# Reading a nanobody interface on an anti-sigma factor

A tryptophan, with acidic side chains for neighbours, marks the mostly helical site on our target, an anti-sigma factor from Pseudomonadota. The binder is a nanobody. Every structure here comes from a model, and every effect on binding is computed from those structures rather than measured.

Target: MSKNAIALEVSQDEALVLFEWLAELDSNNSGPADGSAEQKVLWKLEGQLERLLVEPLESDYQQLVEEARRNVLATS

Starting nanobody: QVQLQESGGGLVQAGGSLRLSCAASGHTRSIKIVGWFRQAPGKEREFVGAIRLRSGITSYADSVKDRFTISRDNAKNTVYLEMNNLKPEDTAVYYCAAIKSRYVNTTLSSSYDYWGQGTQVTVSS

Folding the sequences together gives this model.
């Protein structure tokens, strides 16, 4: 039972970029189809990120997202 | 385009309980947050509480904390407000509202994109 989970590792910046993108998929109507397994998985991931990240609660959230995007693009 | 419909309002004695429902229809996938507001006669609309739909995180106004509980049923696209230990000052029209696309201050009514028509809750002493 405990071996049914897979852990993935991303940086703080990567997590923030991913979180913002997942939220945008539904707004832009570009996410998986309603009722699909993919939608269920992505919404689960979005909820987990929402619980772990503090930046979405901050007044400068959009600035923090833009900084995270720049940092992700700068890494190799 | 999202439509919200409240139900479950009515008359209840002080100390009693009532559960309100907020049913969503239309493009519901875009909704990230559902909030509850109330407005008593002659008063400004006030924040009651909110739920973040993907995580289930809830927040409440101090005046209702520990008495009200917000929950969700994703399969039915419905959010509930369970009100316990009701007091006459809880008498108001209760509205549900939704935020579709971004994280903003959930306590501000101006942050909400869609609103229900309201349901009356009356608490007699």
């Amino acid at each position: 039972m405990s071996k049914n989970a897979i852990a993935l590792e991303v940086s703080q910046d990567e997590a923030l970029v991913l979180f913002e993108w997942l939220a945008e998929l539904d707004s832009n109507n570009s996410g998986p189809a309603d009722g699909s397994a993919e939608q269920k998985v992505l919404w689960k991931l979005e909820g987990q990120l929402e619980r772990l990240l503090v930046e979405p609660l901050e007044s400068d959230y959009q600035q923090l997202v833009e900084e995270a995007r720049r940092n992700v693009l700068a890494t190799s | 385009q999202v439509q919200l419909q409240e139900s479950g309002g009515g008359l209840v004695q002080a100390g009693g309980s009532l559960r309100l429902s907020c049913a969503a229809s239309g493009h519901t996938r875009s909704i990230k947050i559902v909030g509850w507001f109330r407005q008593a006669p002659g008063k400004e609309r006030e924040f009651v509480g909110a739920i973040r739909l993907r995580s289930g995180i809830t927040s409440y106004a101090d005046s209702v904390k520990d008495r009200f509980t917000i929950s969700r049923d994703n399969a039915k696209n419905t959010v509930y407000l369970e009100m316990n230990n009701l007091k006459p000052e809880d008498t108001a029209v209760y509205y549900c509202a939704a935020i579709k696309s971004r994280y903003v201050n959930t306590t501000l009514s101006s942050s909400y994109d869609y609103w229900g028509q309201g349901t009356q809750v009356t608490v007699s002493s």

Numbering runs sequentially along each chain, with no antibody scheme. Mutations are always in the binder, and each mutant is compared with the working design, the best so far.

## CDR2 and its neighbouring loops

Binder S55 rests on target G47 and E50 and hydrogen-bonds to E50 and R51. Binder Y103 touches target F19, while S101 has no steady partner. Does S55P/S101Y/Y103S enhance binding? No, predicted binding falls sharply, and the model cannot place the binder with confidence. Proline lacks serine's hydrogen-bond donors, but any of the three mutations could be responsible.

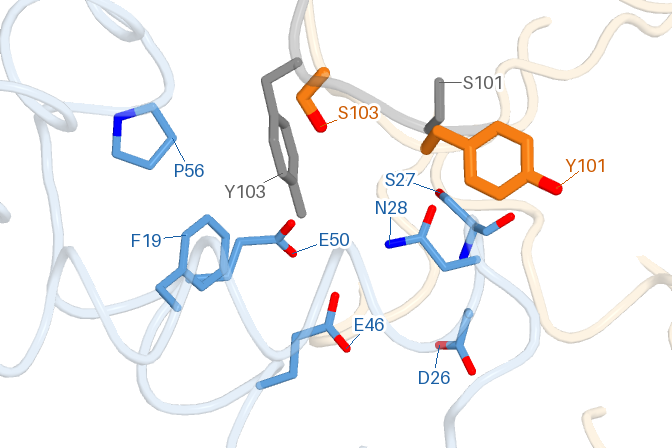
Y103S and S101Y near target F19, E46 and E50, with old side chains in gray, new ones in orange and target residues in blue. In every panel, a dashed line is a polar contact in that particular model; the discussion ignores those that don't recur across predictions.

Binder R54 forms salt bridges with target D26 and E46 and lies against W43, the site's tryptophan. Binder S30 grazes target D26, and Y103 meets F19. What should we expect from S30N/R54M/Y103W? Binding is expected to diminish greatly, and no reliable pose emerges. Methionine cannot form salt bridges, which makes R54M a plausible, though unproven, cause.

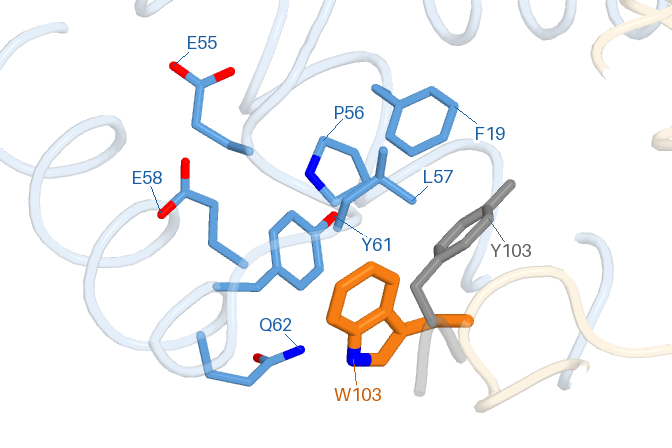
Y103W near target F19, L57 and Y61.

Now take binder S55 alone, with its hydrogen bonds to target E50 and R51. Does S55K loosen the hold? Yes, the predicted hold is far weaker, with no convincing placement. Lysine might seem to suit the nearby glutamates, but the serine sits against target G47, where there is probably no room for a long side chain.

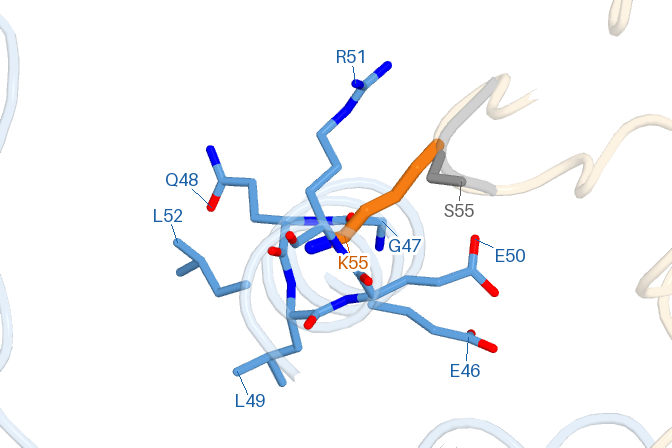
S55K beside target G47, E50 and R51.

Binder R102, in CDR3, makes no lasting contact. Does R102Y enhance binding? Yes, predicted binding improves. The tyrosine settles against target F19, A23 and E50 and hydrogen-bonds to E46, so its ring and hydroxyl seem to suit a greasy patch with an acidic edge. R102Y joins the working design.

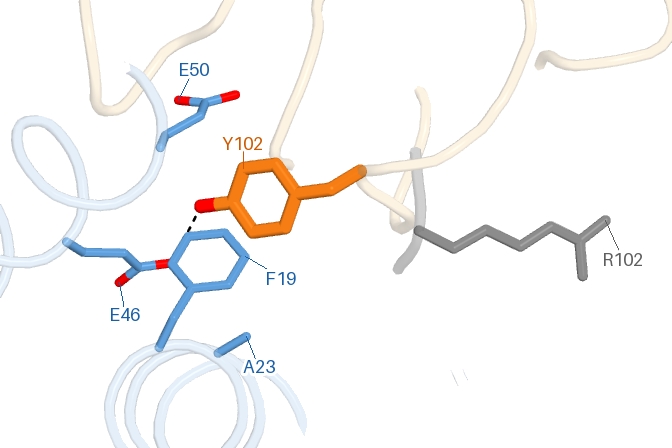
R102Y among target F19, A23, E46 and E50.

In this design, binder R52 lies along target E50 and forms a salt bridge with it. What is the expected effect of R52L? Binding should drop steeply. Leucine still touches E50 but cannot pair with its charge, which is the likely reason.

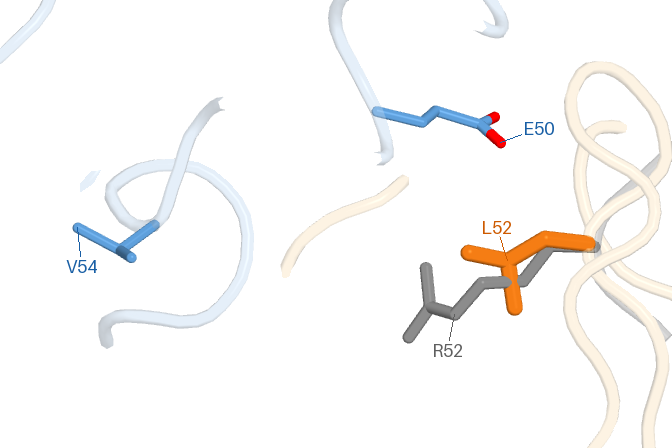
R52L beside target E50 and V54.

## CDR1 and the loop around target N29

Binder H27 leans on target S27 and N29. Does H27F weaken the grip? No, the predicted grip is about the same. Phenylalanine keeps the contact with N29, suggesting that either ring serves at this edge. The working design retains histidine.

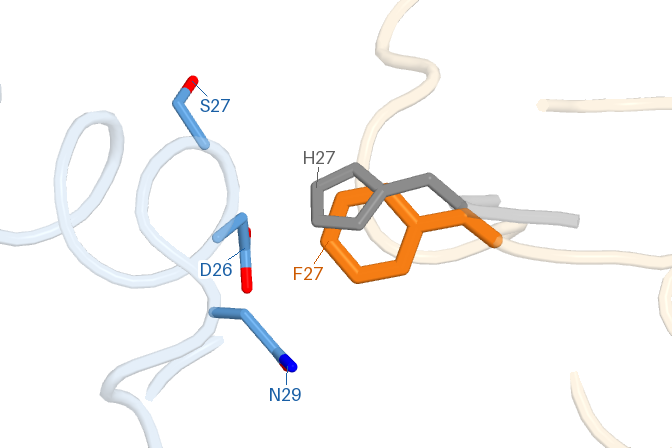
H27F near target D26, S27 and N29.

Binder R29 hydrogen-bonds to target N29 and the P32 backbone, pairs with D34 and rests on W43. Binder H27 touches target S27 and N29, and R54 bridges D26 and E46. Does H27Q/R29L/R54L improve binding? No, it is predicted to be much worse, and the pose becomes uncertain. Removing two arginines from an acidic surface probably hurts, though their shares cannot be separated.

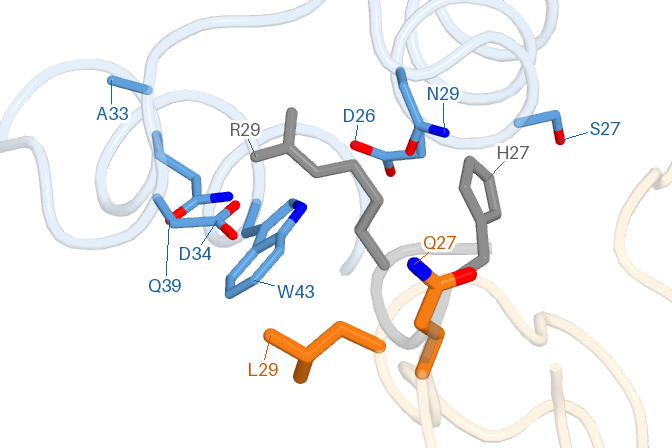
R29L and H27Q near target N29, D34 and W43.

Binder S30 only brushes target D26 and S27. What should S30H do to binding? It is expected to have essentially no effect. Histidine adds hydrogen bonds to target N29 and the D26 backbone, while binder R29 stops packing against N29. New contacts need not bring a net gain, and S30 stays.

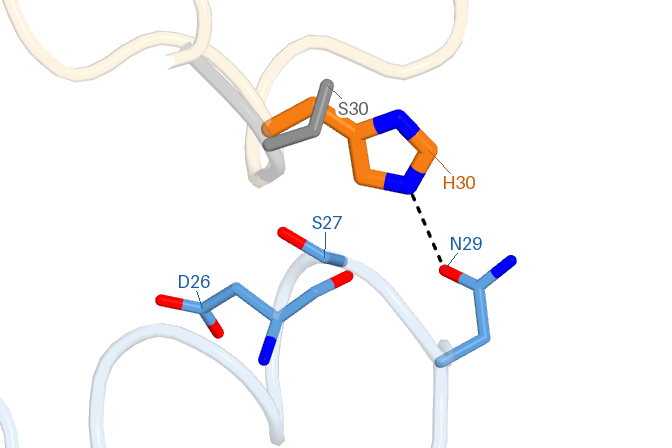
S30H beside target D26, S27 and N29.

## CDR3 and the stretch around target L57

Binder Y103 now touches target F19, L57 and Y61, while V104 and N105 have no steady partners. Does Y103F/V104G/N105S reduce the hold? No, the predicted hold becomes much firmer. F103 lies against target Y61 and Q62, G104 and S105 skim L57, and binder I33 and R52 also reach L57. Smaller residues may let the loop settle closer, but no single mutation can take the credit. All three enter the working design.

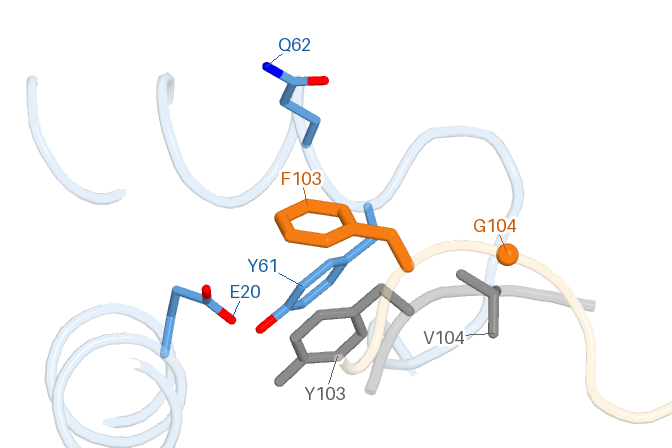
Y103F and V104G with target E20, Y61 and Q62.

## Across the helical face

Binder H27 hydrogen-bonds to target N29, R54 pairs with D26 and E46, and S55 nestles against G47 and E50. Does H27N/R54Q/S55F strengthen binding? No, predicted binding is greatly reduced, and the model finds no trustworthy arrangement. Lost charge at 54 and added bulk at 55 are both reasonable suspects.

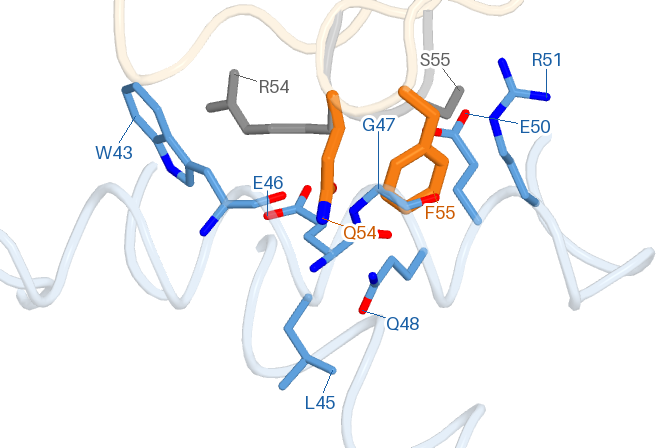
R54Q and S55F near target W43, E46, G47 and E50.

Binder Y102 now spans target F19, A23, E46, E50, P56 and Y61, with hydrogen bonds to E46 and the L57 backbone. Binder I57 touches target R51, and S55 bonds to E50 and R51. What do we expect of S55N/I57V/Y102F? Binding is expected to fall a long way, with no dependable pose. Phenylalanine lacks the hydroxyl to offer E46, but the larger residue at 55 or the shorter one at 57 could matter as much.

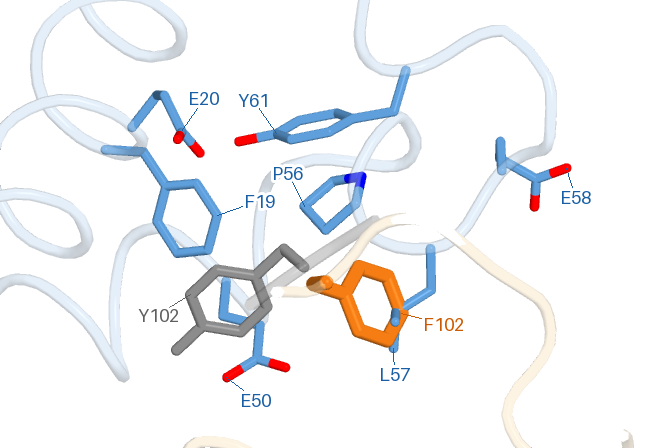
Y102F among target F19, E50, P56 and Y61.

Binder K32 touches target A23 and pairs with D26 and E46. Binder I33 meets target L57, and V34 has no regular contact. Does K32R/I33V/V34E loosen the hold? Yes, the modelled hold is much weaker. R32 pairs with target E20 instead, V33 loses L57, E34 finds no partner, and binder Y102 loses A23 and E46. Keeping a positive charge apparently does not guarantee keeping the network around it.

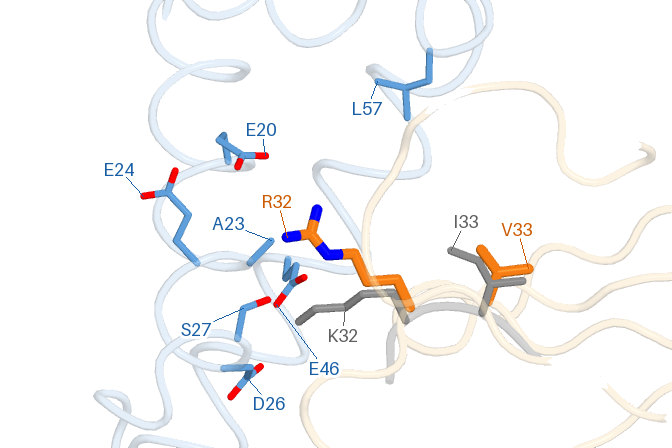
K32R and I33V near target E20, D26, E46 and L57.

Binder S55 sits on target G47 and E50, G56 grazes R51, and G104 grazes L57 and E58. Does S55R/G56A/G104T enhance binding? No, predicted binding drops heavily, and the binder has no clear placement. Each mutation enlarges a small residue, so crowding is a likely explanation.

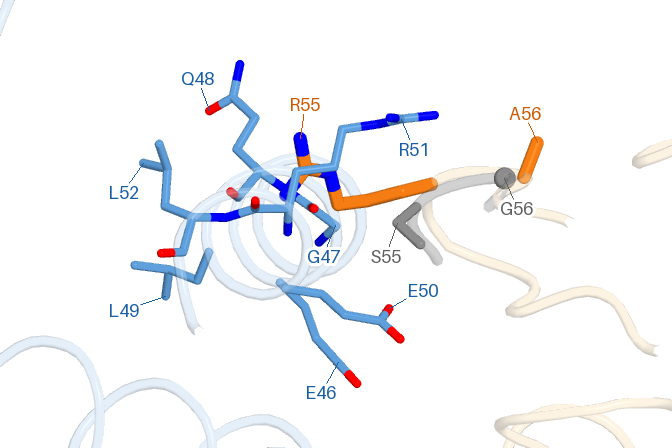
S55R and G56A beside target G47, E50 and R51.

Binder Y102 covers the patch around target F19 and bonds to E46 and L57. What is the expected effect of the reversal Y102R? Binding should be greatly diminished. Arginine touches F19 and A23 and even pairs with target E20, but it gives up tyrosine's other contacts, and binder I33 and R52 lose L57. A salt bridge seems a poor substitute for this ring.

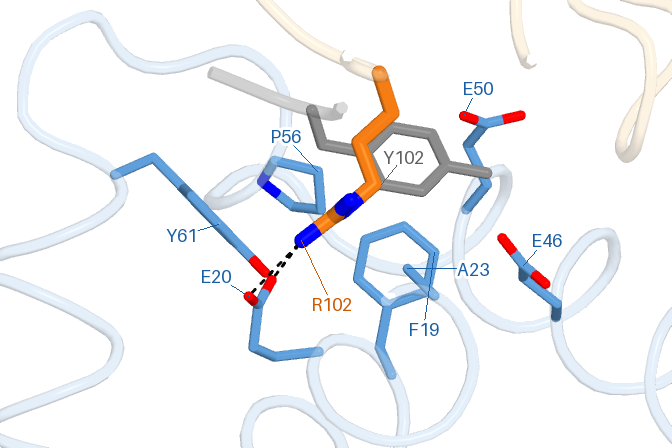
Y102R among target F19, E20, A23 and E46.

## Around target W43 and the neighbouring surfaces

Binder R29 lies against target D26 and W43, hydrogen-bonds to N29 and pairs with D34. Does R29I reduce the hold? Yes, the predicted loss is large. Of those partners, isoleucine keeps only W43, so covering the tryptophan appears insufficient without the polar contacts.

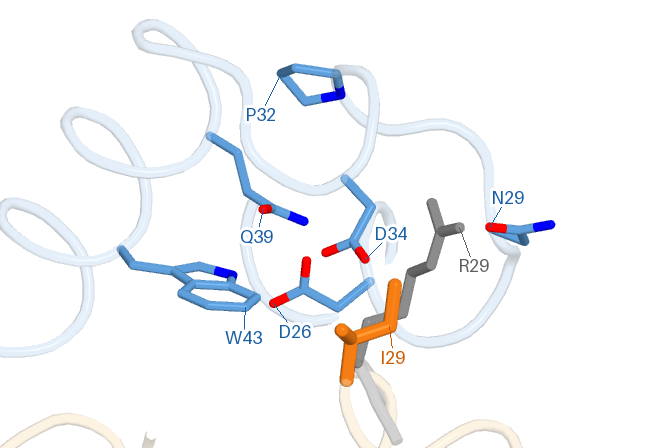
R29I near target N29, D34 and W43.

Binder R29 links target D26, N29, D34 and W43, F103 rests on Y61 and Q62, and G104 skims L57 and E58. Does R29K/F103Y/G104T improve binding? No, computed binding is far poorer. Lysine keeps all of arginine's partners except D26. Y103 trades target Q62 for P56, T104 makes no steady contact, and binder I33 and R52 lose L57. CDR3 may sit differently, though the lysine cannot be cleared of blame.

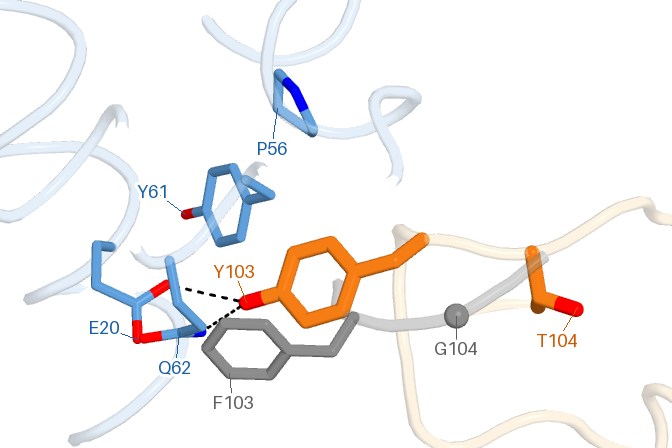
F103Y and G104T near target P56, Y61 and Q62.

Binder S55 still rests on target G47 and hydrogen-bonds to E50 and R51. What should we expect from S55R alone? Binding is expected to weaken severely, and the model settles on no credible pose. As with lysine, the likely problem is a long side chain in a spot fitted to serine.

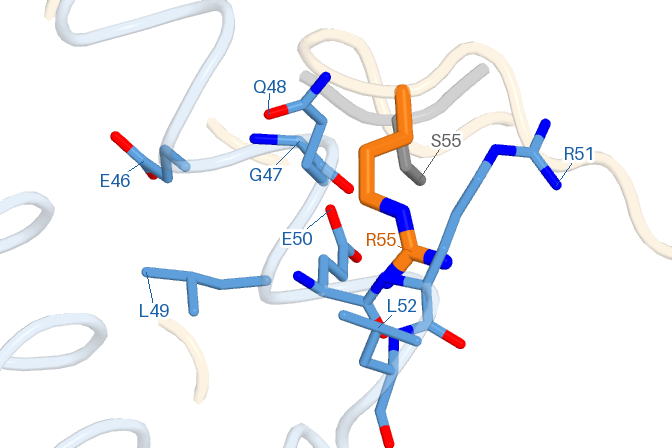
S55R beside target G47, E50 and R51.

## The whole interface

The best design carries R102Y/Y103F/V104G/N105S. Its interface is modelled with confidence, and its predicted binding is far better than that of the starting nanobody.

Final nanobody: QVQLQESGGGLVQAGGSLRLSCAASGHTRSIKIVGWFRQAPGKEREFVGAIRLRSGITSYADSVKDRFTISRDNAKNTVYLEMNNLKPEDTAVYYCAAIKSYFGSTTLSSSYDYWGQGTQVTVSS

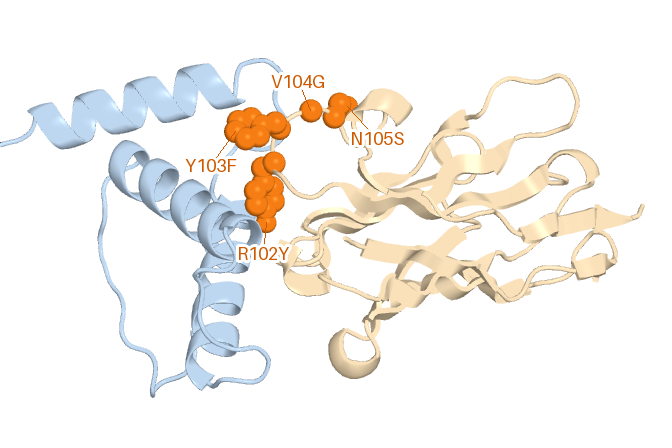
The final complex, with the target in pale blue, the binder in pale orange and side chains that differ from the start as orange spheres.

The predictions favor positive binder side chains facing the target's acids: R29 at D34 and W43, R52 at E50, and K32 and R54 at D26 and E46. The case is clearest for R29 and R52, since K32 and R54 change only alongside other mutations.

They also favor tyrosine at binder 102, covering target F19 and A23 and bonding to E46. Next to it, F103, G104 and S105 are favored as a set, with the phenylalanine on target Y61 and Q62 and binder I33 reaching L57. Binder 55 is best left as a small, hydrogen-bonding serine against target G47 and E50, while positions 27 and 30 tolerate the single substitutions tried.

The changes to avoid, by these predictions, are hydrophobic replacements for the salt-bridging arginines, long side chains at 55 and arginine at 102.